# Side-chain changes in a nanobody against a Bordetella RND transporter

The target was an RND transporter from Bordetella, possibly a single domain of it: MGFSRKLGSTFAMTTAMAVVSLATPMAFAQQASASGEVRRIDPAAGTVTIKHDAIAALDLPAMTLVYQAEPKLLADIKAGDKVSFTATRKDGRYIVTAISK

The starting binder was a 115-residue nanobody (VHH): EVQLVESGGGLVQTGDSLRLSCAASGSIDDIILEAWFRQAPGKQRELVARVESDGSTYYADFAKVRFTISRDTAKQTVYLQMSSLRPEDTAVYYCAVFTELRAYWGQGTQVTVSS

Numbering runs sequentially along each chain and follows no antibody scheme. All structures and effects on binding were computed, and none was measured experimentally.

The site on the target comprised strand residues Met63 to Val66, Arg89, Arg93 and Tyr94, with loop residues including Asp59, Leu60, Pro61, Asp91 and Gly92. The binder's CDR3 lay against both strands and loops. Its CDR1 residue Leu33 met target Pro61, while framework residues Phe37, Arg45 and Trp105 surrounded target Asp59. Each mutant was made from, and compared with, the best design up to that point, called the parent sequence.

## 1. A103Q

The CDR3 change A103Q decreased predicted affinity. Binder Ala103 had rested against target Tyr94 and formed a backbone-to-backbone hydrogen bond with Gly92. Glutamine instead contacted target Leu65 and hydrogen-bonded to the Val66 backbone. The binder shifted, and its Arg45 lost the salt bridge to target Asp59, suggesting that the longer side chain did not fit the original arrangement.

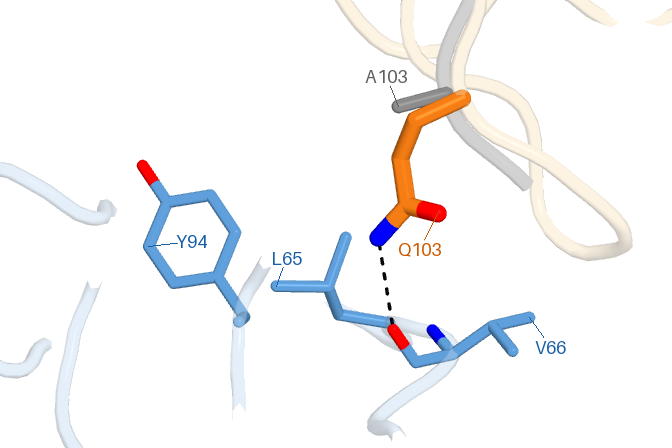
A103Q with target Leu65, Val66 and Tyr94, the old binder overlaid on the new pose (old side chain gray, new one orange, target residues blue). The close-ups each come from a single predicted structure, whose polar contacts are dashed; the discussion ignores those that don't recur across predictions.

## 2. T99S

Predicted binding was reduced by T99S, also in CDR3. Binder Thr99 had grazed target Met63 and Leu65, whereas serine made no consistent contact. The binder also lost the salt bridge from its Arg45 to target Asp59 and the packing of its Glu100 against target Val66. Threonine's methyl group may have helped to brace the loop.

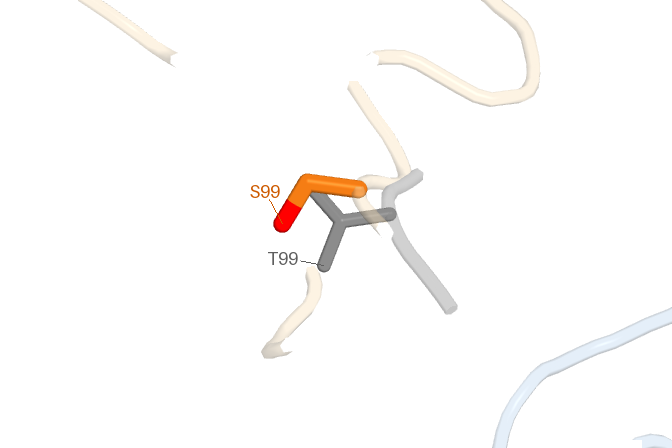
T99S, with the old binder overlaid on the new pose and no target residue near enough to draw.

## 3. R50I

R50I, in CDR2, increased predicted affinity. Both arginine and isoleucine only brushed target Pro61, so the contacts did not explain the gain. Possibly a compact hydrocarbon suited the proline's nonpolar ring better than a long, charged side chain. This mutant became the parent sequence.

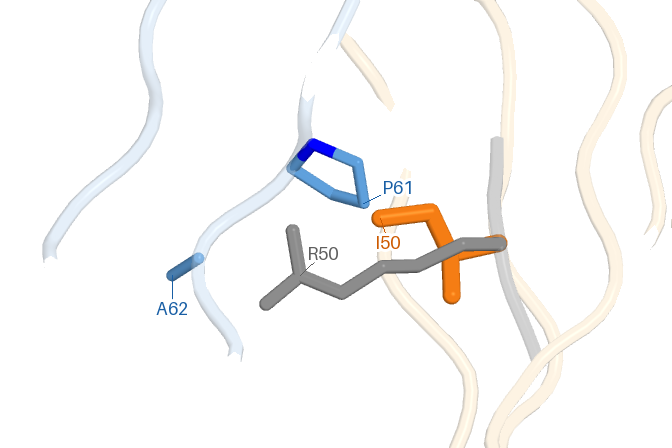
R50I beside target Pro61 and Ala62.

## 4. I31L

The CDR1 change I31L was predicted to weaken binding. Neither side chain touched the target consistently, so the effect was presumably indirect. Binder Ile32 and Ile50 gained contact with target Met63 and Pro61, respectively, while binder Glu100 lost its salt bridge to target Arg40 and its packing against Val66.

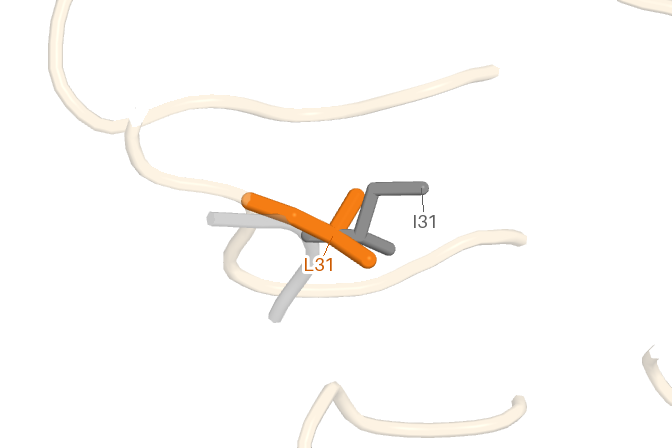
I31L, with no target residue near enough to draw.

## 5. A103K

With A103K, predicted affinity decreased sharply. The mutant could not be placed reliably on the target, so no new contacts could be assigned. A long, charged lysine was probably difficult to accommodate where alanine had sat against target Gly92 and Tyr94.

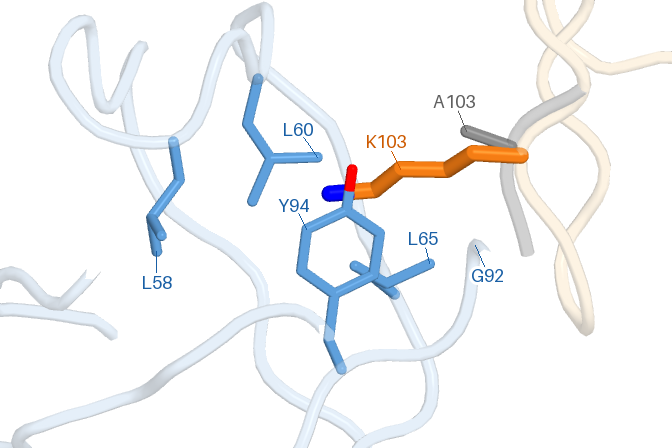
A103K overlaid on the parent's pose, with target Leu58, Leu60, Leu65, Gly92 and Tyr94.

## 6. L101Y and R102L

Together, the CDR3 changes L101Y and R102L reduced predicted binding. Tyrosine kept the contact that binder Leu101 had made with target Val66. Leucine at 102 lay against target Gly92 and Arg93, and removed the positive charge that binder Arg102 had held close to Arg93. The contacts gave no clear reason for the loss, and this mutant alone could not separate the changes.

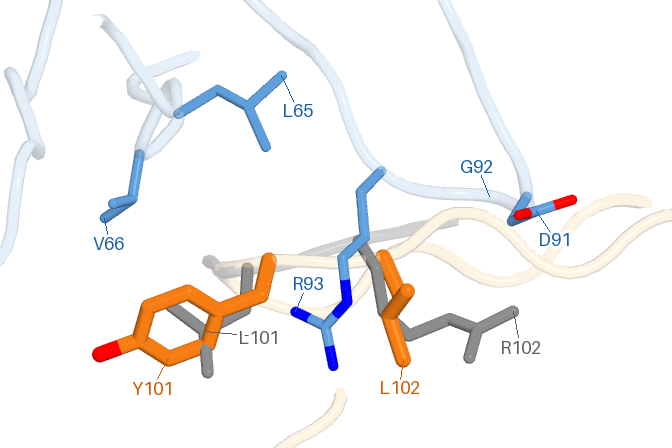
L101Y and R102L with target Leu65, Val66, Asp91, Gly92 and Arg93.

## 7. L101N

L101N left predicted binding essentially unchanged, and the parent sequence was kept. Asparagine touched target Val66 as leucine had, suggesting that this position did not require a hydrophobic side chain. The salt bridge from binder Glu100 to target Arg40 disappeared without evident cost, a hint that it contributed little.

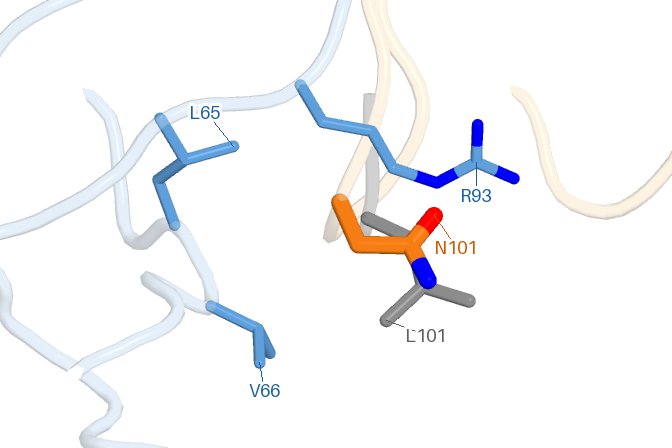
L101N with target Leu65, Val66 and Arg93.

## 8. F98W

Predicted affinity decreased with F98W in CDR3. Binder Phe98 had covered the hydrophobic patch of target Leu60, Pro61 and Met63. Tryptophan met the same residues, and binder Ile32 gained contact with Met63, so no lost contact explained the result. The larger ring may have fitted the patch less comfortably.

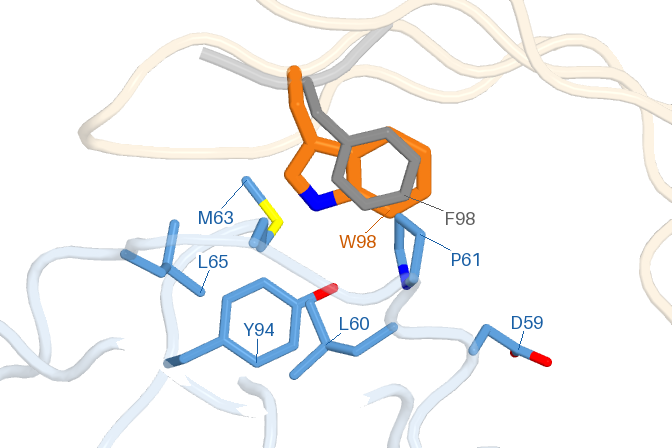
F98W with target Asp59, Leu60, Pro61, Met63, Leu65 and Tyr94.

## 9. R102L

On its own, R102L greatly reduced predicted binding. Leucine still lay against target Arg93, the like-charge pairing was gone, and binder Ile50 gained contact with target Pro61, none of which accounted for the loss. Arginine's reach or polar tip may have outweighed any repulsion. The smaller loss in mutant 6 suggested that Tyr101 had partly compensated there.

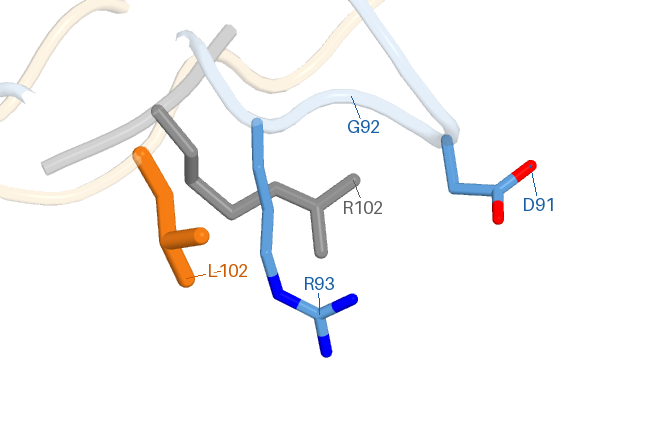
R102L with target Asp91, Gly92 and Arg93.

## 10. A103H

A103H was predicted to weaken binding severely, and no dependable model of the complex emerged. Histidine put a rigid ring where alanine's methyl group had met target Tyr94. Taken with glutamine and lysine, it pointed to a shortage of room at this position.

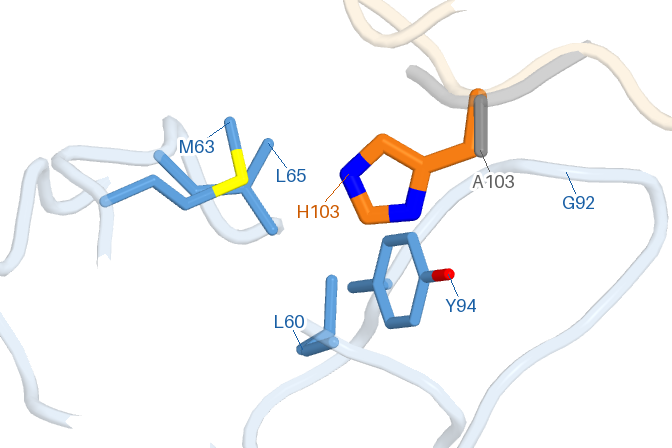
A103H overlaid on the parent's pose, with target Leu60, Met63, Leu65, Gly92 and Tyr94.

## 11. F98D

F98D caused a large decrease in predicted affinity and left the binder's placement uncertain. Aspartate offered little nonpolar surface to replace phenylalanine against target Leu60, Pro61 and Met63. Burying a carboxylate there, near target Asp59, would probably have been costly as well.

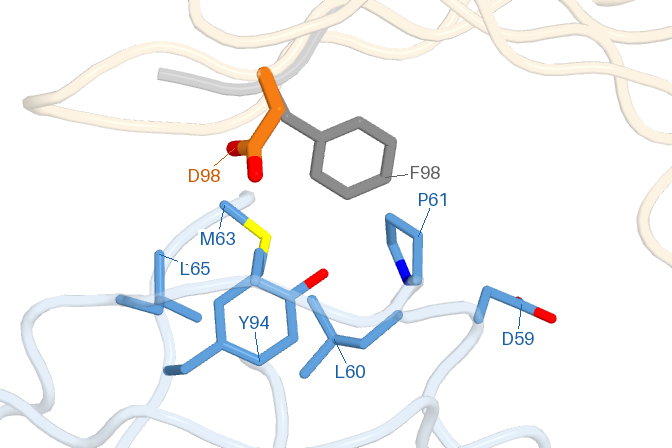
F98D overlaid on the parent's pose, with target Asp59, Leu60, Pro61, Met63, Leu65 and Tyr94.

## 12. E100N and R102W

Combining E100N and R102W in CDR3 strongly reduced predicted binding, and no reliable pose was found. Binder Glu100 had paired with target Arg40 and held Val66 through packing and a backbone hydrogen bond, while binder Arg102 had lain along target Arg93. Mutant 9 made the loss of arginine a plausible cause, but neither change was tested alone.

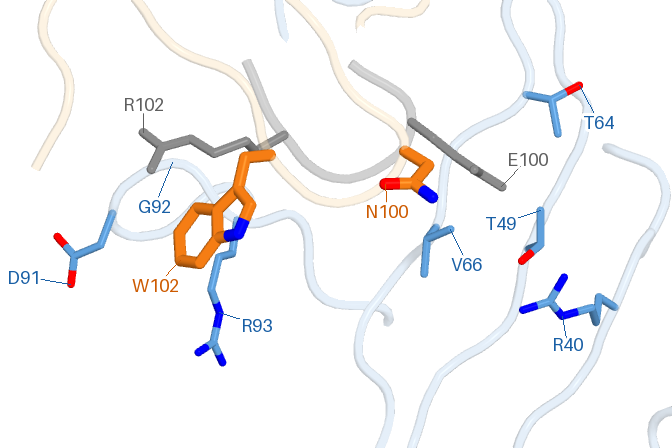
E100N and R102W with target Arg40, Thr49, Thr64, Val66, Asp91, Gly92 and Arg93.

## 13. E100A and L101F

Predicted binding was improved by E100A together with L101F. Alanine gave up glutamate's salt bridge to target Arg40 and its packing against Val66, but kept the backbone hydrogen bond to Val66. Phenylalanine took over leucine's contact with that valine. The backbone bond may have been what mattered at 100, and the ring may have covered Val66 better, but neither change could be credited alone. Both entered the parent sequence.

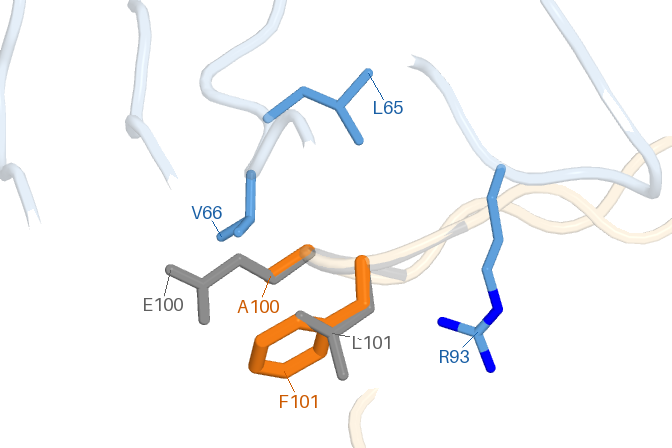
E100A and L101F with target Leu65, Val66 and Arg93, the old binder overlaid on the new pose.

## 14. R102L

Made in the new parent sequence, R102L decreased predicted affinity sharply. Binder Arg102 by now donated a hydrogen bond to the backbone of target Asp91, besides lying along Arg93. Leucine kept only the Arg93 contact. The missing bond probably contributed, although mutant 9 had suffered a large loss without that bond at stake.

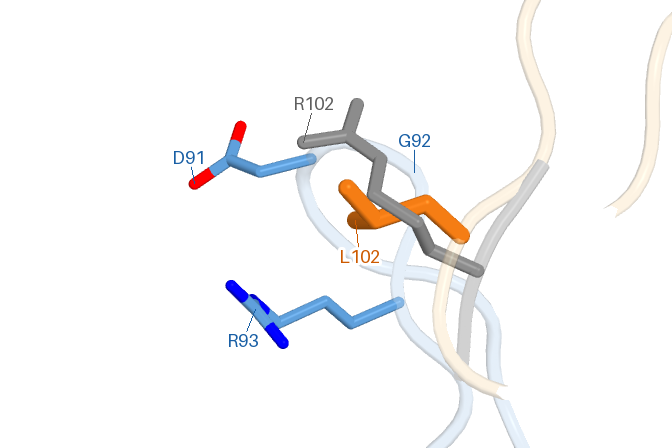
R102L with target Asp91, Gly92 and Arg93.

## 15. A103S

A103S was predicted to strengthen binding. The pose shifted, but serine preserved alanine's backbone hydrogen bond with target Gly92 and its contact with Tyr94, and added a hydrogen bond to Tyr94. A hydroxyl was apparently small enough to fit while supplying a useful polar partner. This mutant became the parent sequence.

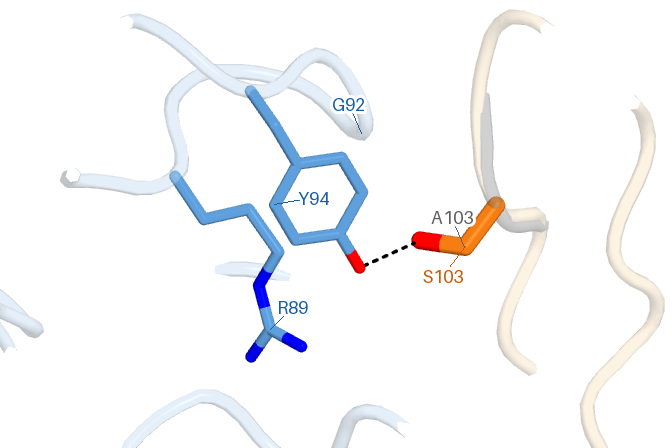
A103S with target Arg89, Gly92 and Tyr94, the old binder overlaid on the new pose.

## 16. F98A and R102S

Predicted binding was greatly reduced by F98A with R102S, and the complex could not be modelled with confidence. The changes removed both the ring covering target Leu60, Pro61 and Met63 and the arginine reaching target Asp91 and Arg93. Each position had been sensitive on its own, so either truncation could have been responsible.

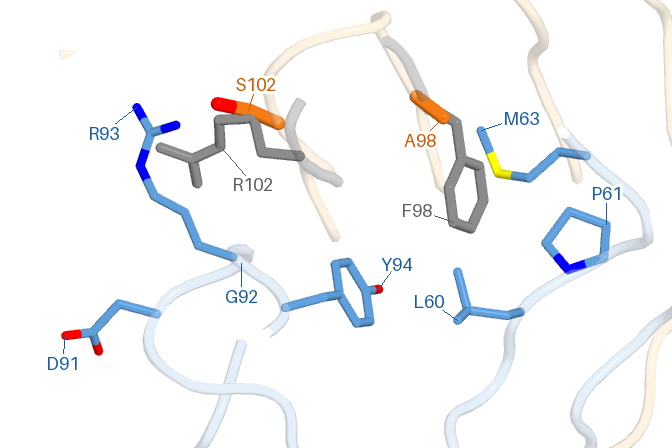
F98A and R102S overlaid on the parent's pose, with target Leu60, Pro61, Met63, Asp91, Gly92, Arg93 and Tyr94.

## 17. A100V and S103L

The pair A100V and S103L brought a steep decrease in predicted affinity, with no well-defined pose. Valine added branching where the binder's backbone had bonded to target Val66, and leucine replaced the hydroxyl bonded to target Tyr94. Earlier mutants made crowding at 103 a likely explanation, though valine's share remained unknown.

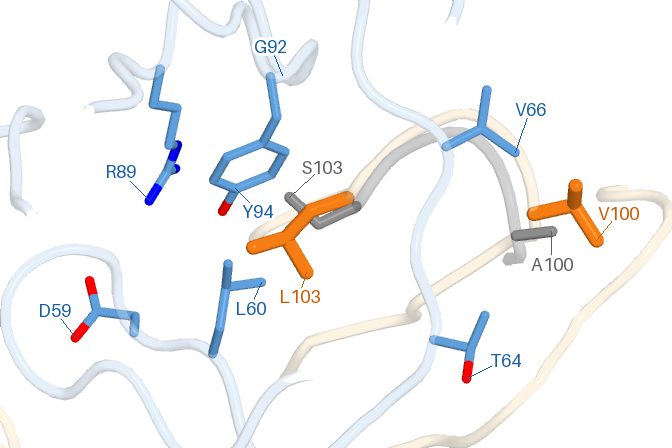
A100V and S103L with target Asp59, Leu60, Thr64, Val66, Arg89, Gly92 and Tyr94.

## 18. S103I

S103I alone was predicted to weaken binding greatly, and the binder had no trustworthy placement. Isoleucine could not reproduce serine's side-chain hydrogen bond to target Tyr94. Alanine had been tolerated without that bond, however, so branched bulk beside target Gly92 and Tyr94 was the likelier problem.

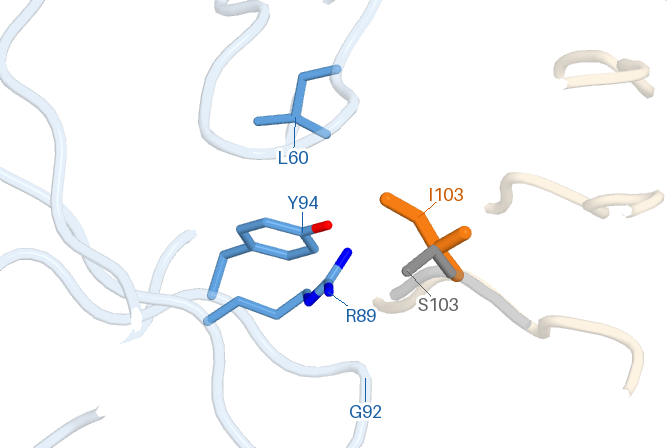
S103I with target Leu60, Arg89, Gly92 and Tyr94.

## 19. I50M and A100S

With I50M and A100S, predicted binding was about unchanged, and the parent sequence was retained. Methionine made fuller contact with target Pro61 than isoleucine had, and serine kept the backbone hydrogen bond to target Val66. Both positions seemed to allow some variation, although opposing effects could have cancelled.

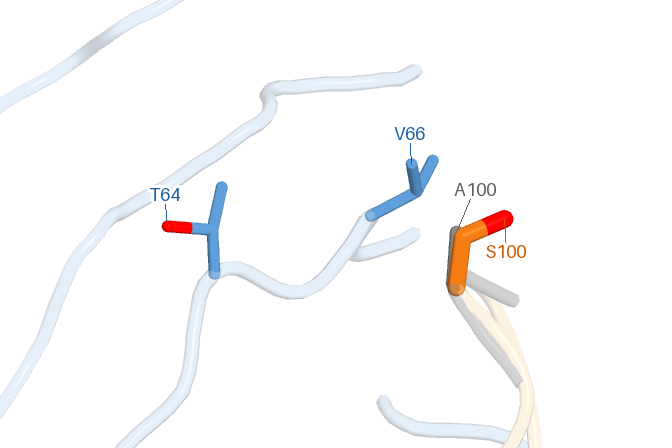
A100S with target Thr64 and Val66.

## The resulting design and what the target favors

The best design was mutant 15, carrying R50I, E100A, L101F and A103S: EVQLVESGGGLVQTGDSLRLSCAASGSIDDIILEAWFRQAPGKQRELVAIVESDGSTYYADFAKVRFTISRDTAKQTVYLQMSSLRPEDTAVYYCAVFTAFRSYWGQGTQVTVSS

Its interface was modelled with confidence, and its predicted binding was greatly improved over the start.

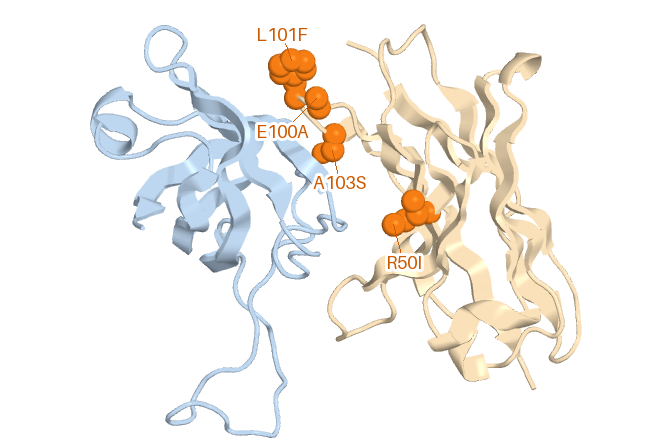
The final complex, with the target pale blue, the binder pale orange and side chains differing from the start as orange spheres.

The predictions favor an interface carried largely by CDR3. Binder position 98 does best with phenylalanine over target Leu60, Pro61 and Met63. Position 102 favors arginine, which reaches the target's Asp91 backbone and lies along Arg93 despite their like charges. Position 103 favors a very small residue, with serine best, bonding to target Gly92 and Tyr94.

At binder position 100, alanine or serine preserves the backbone bond to target Val66, and a salt bridge to Arg40 appears dispensable. Position 101 is fairly permissive, with phenylalanine against Val66 in the best design. Position 50 favors an uncharged, nonpolar side chain near target Pro61. Binder Leu33 stays against Pro61, and Phe37, Arg45 and Trp105 against target Asp59, although these positions were never varied.

The predictions argue against bulk at binder position 103, aspartate or a larger ring at 98, and replacing Arg102. They also favor keeping binder Thr99 and Ile31, where even conservative changes decreased predicted affinity despite little or no direct contact with the target.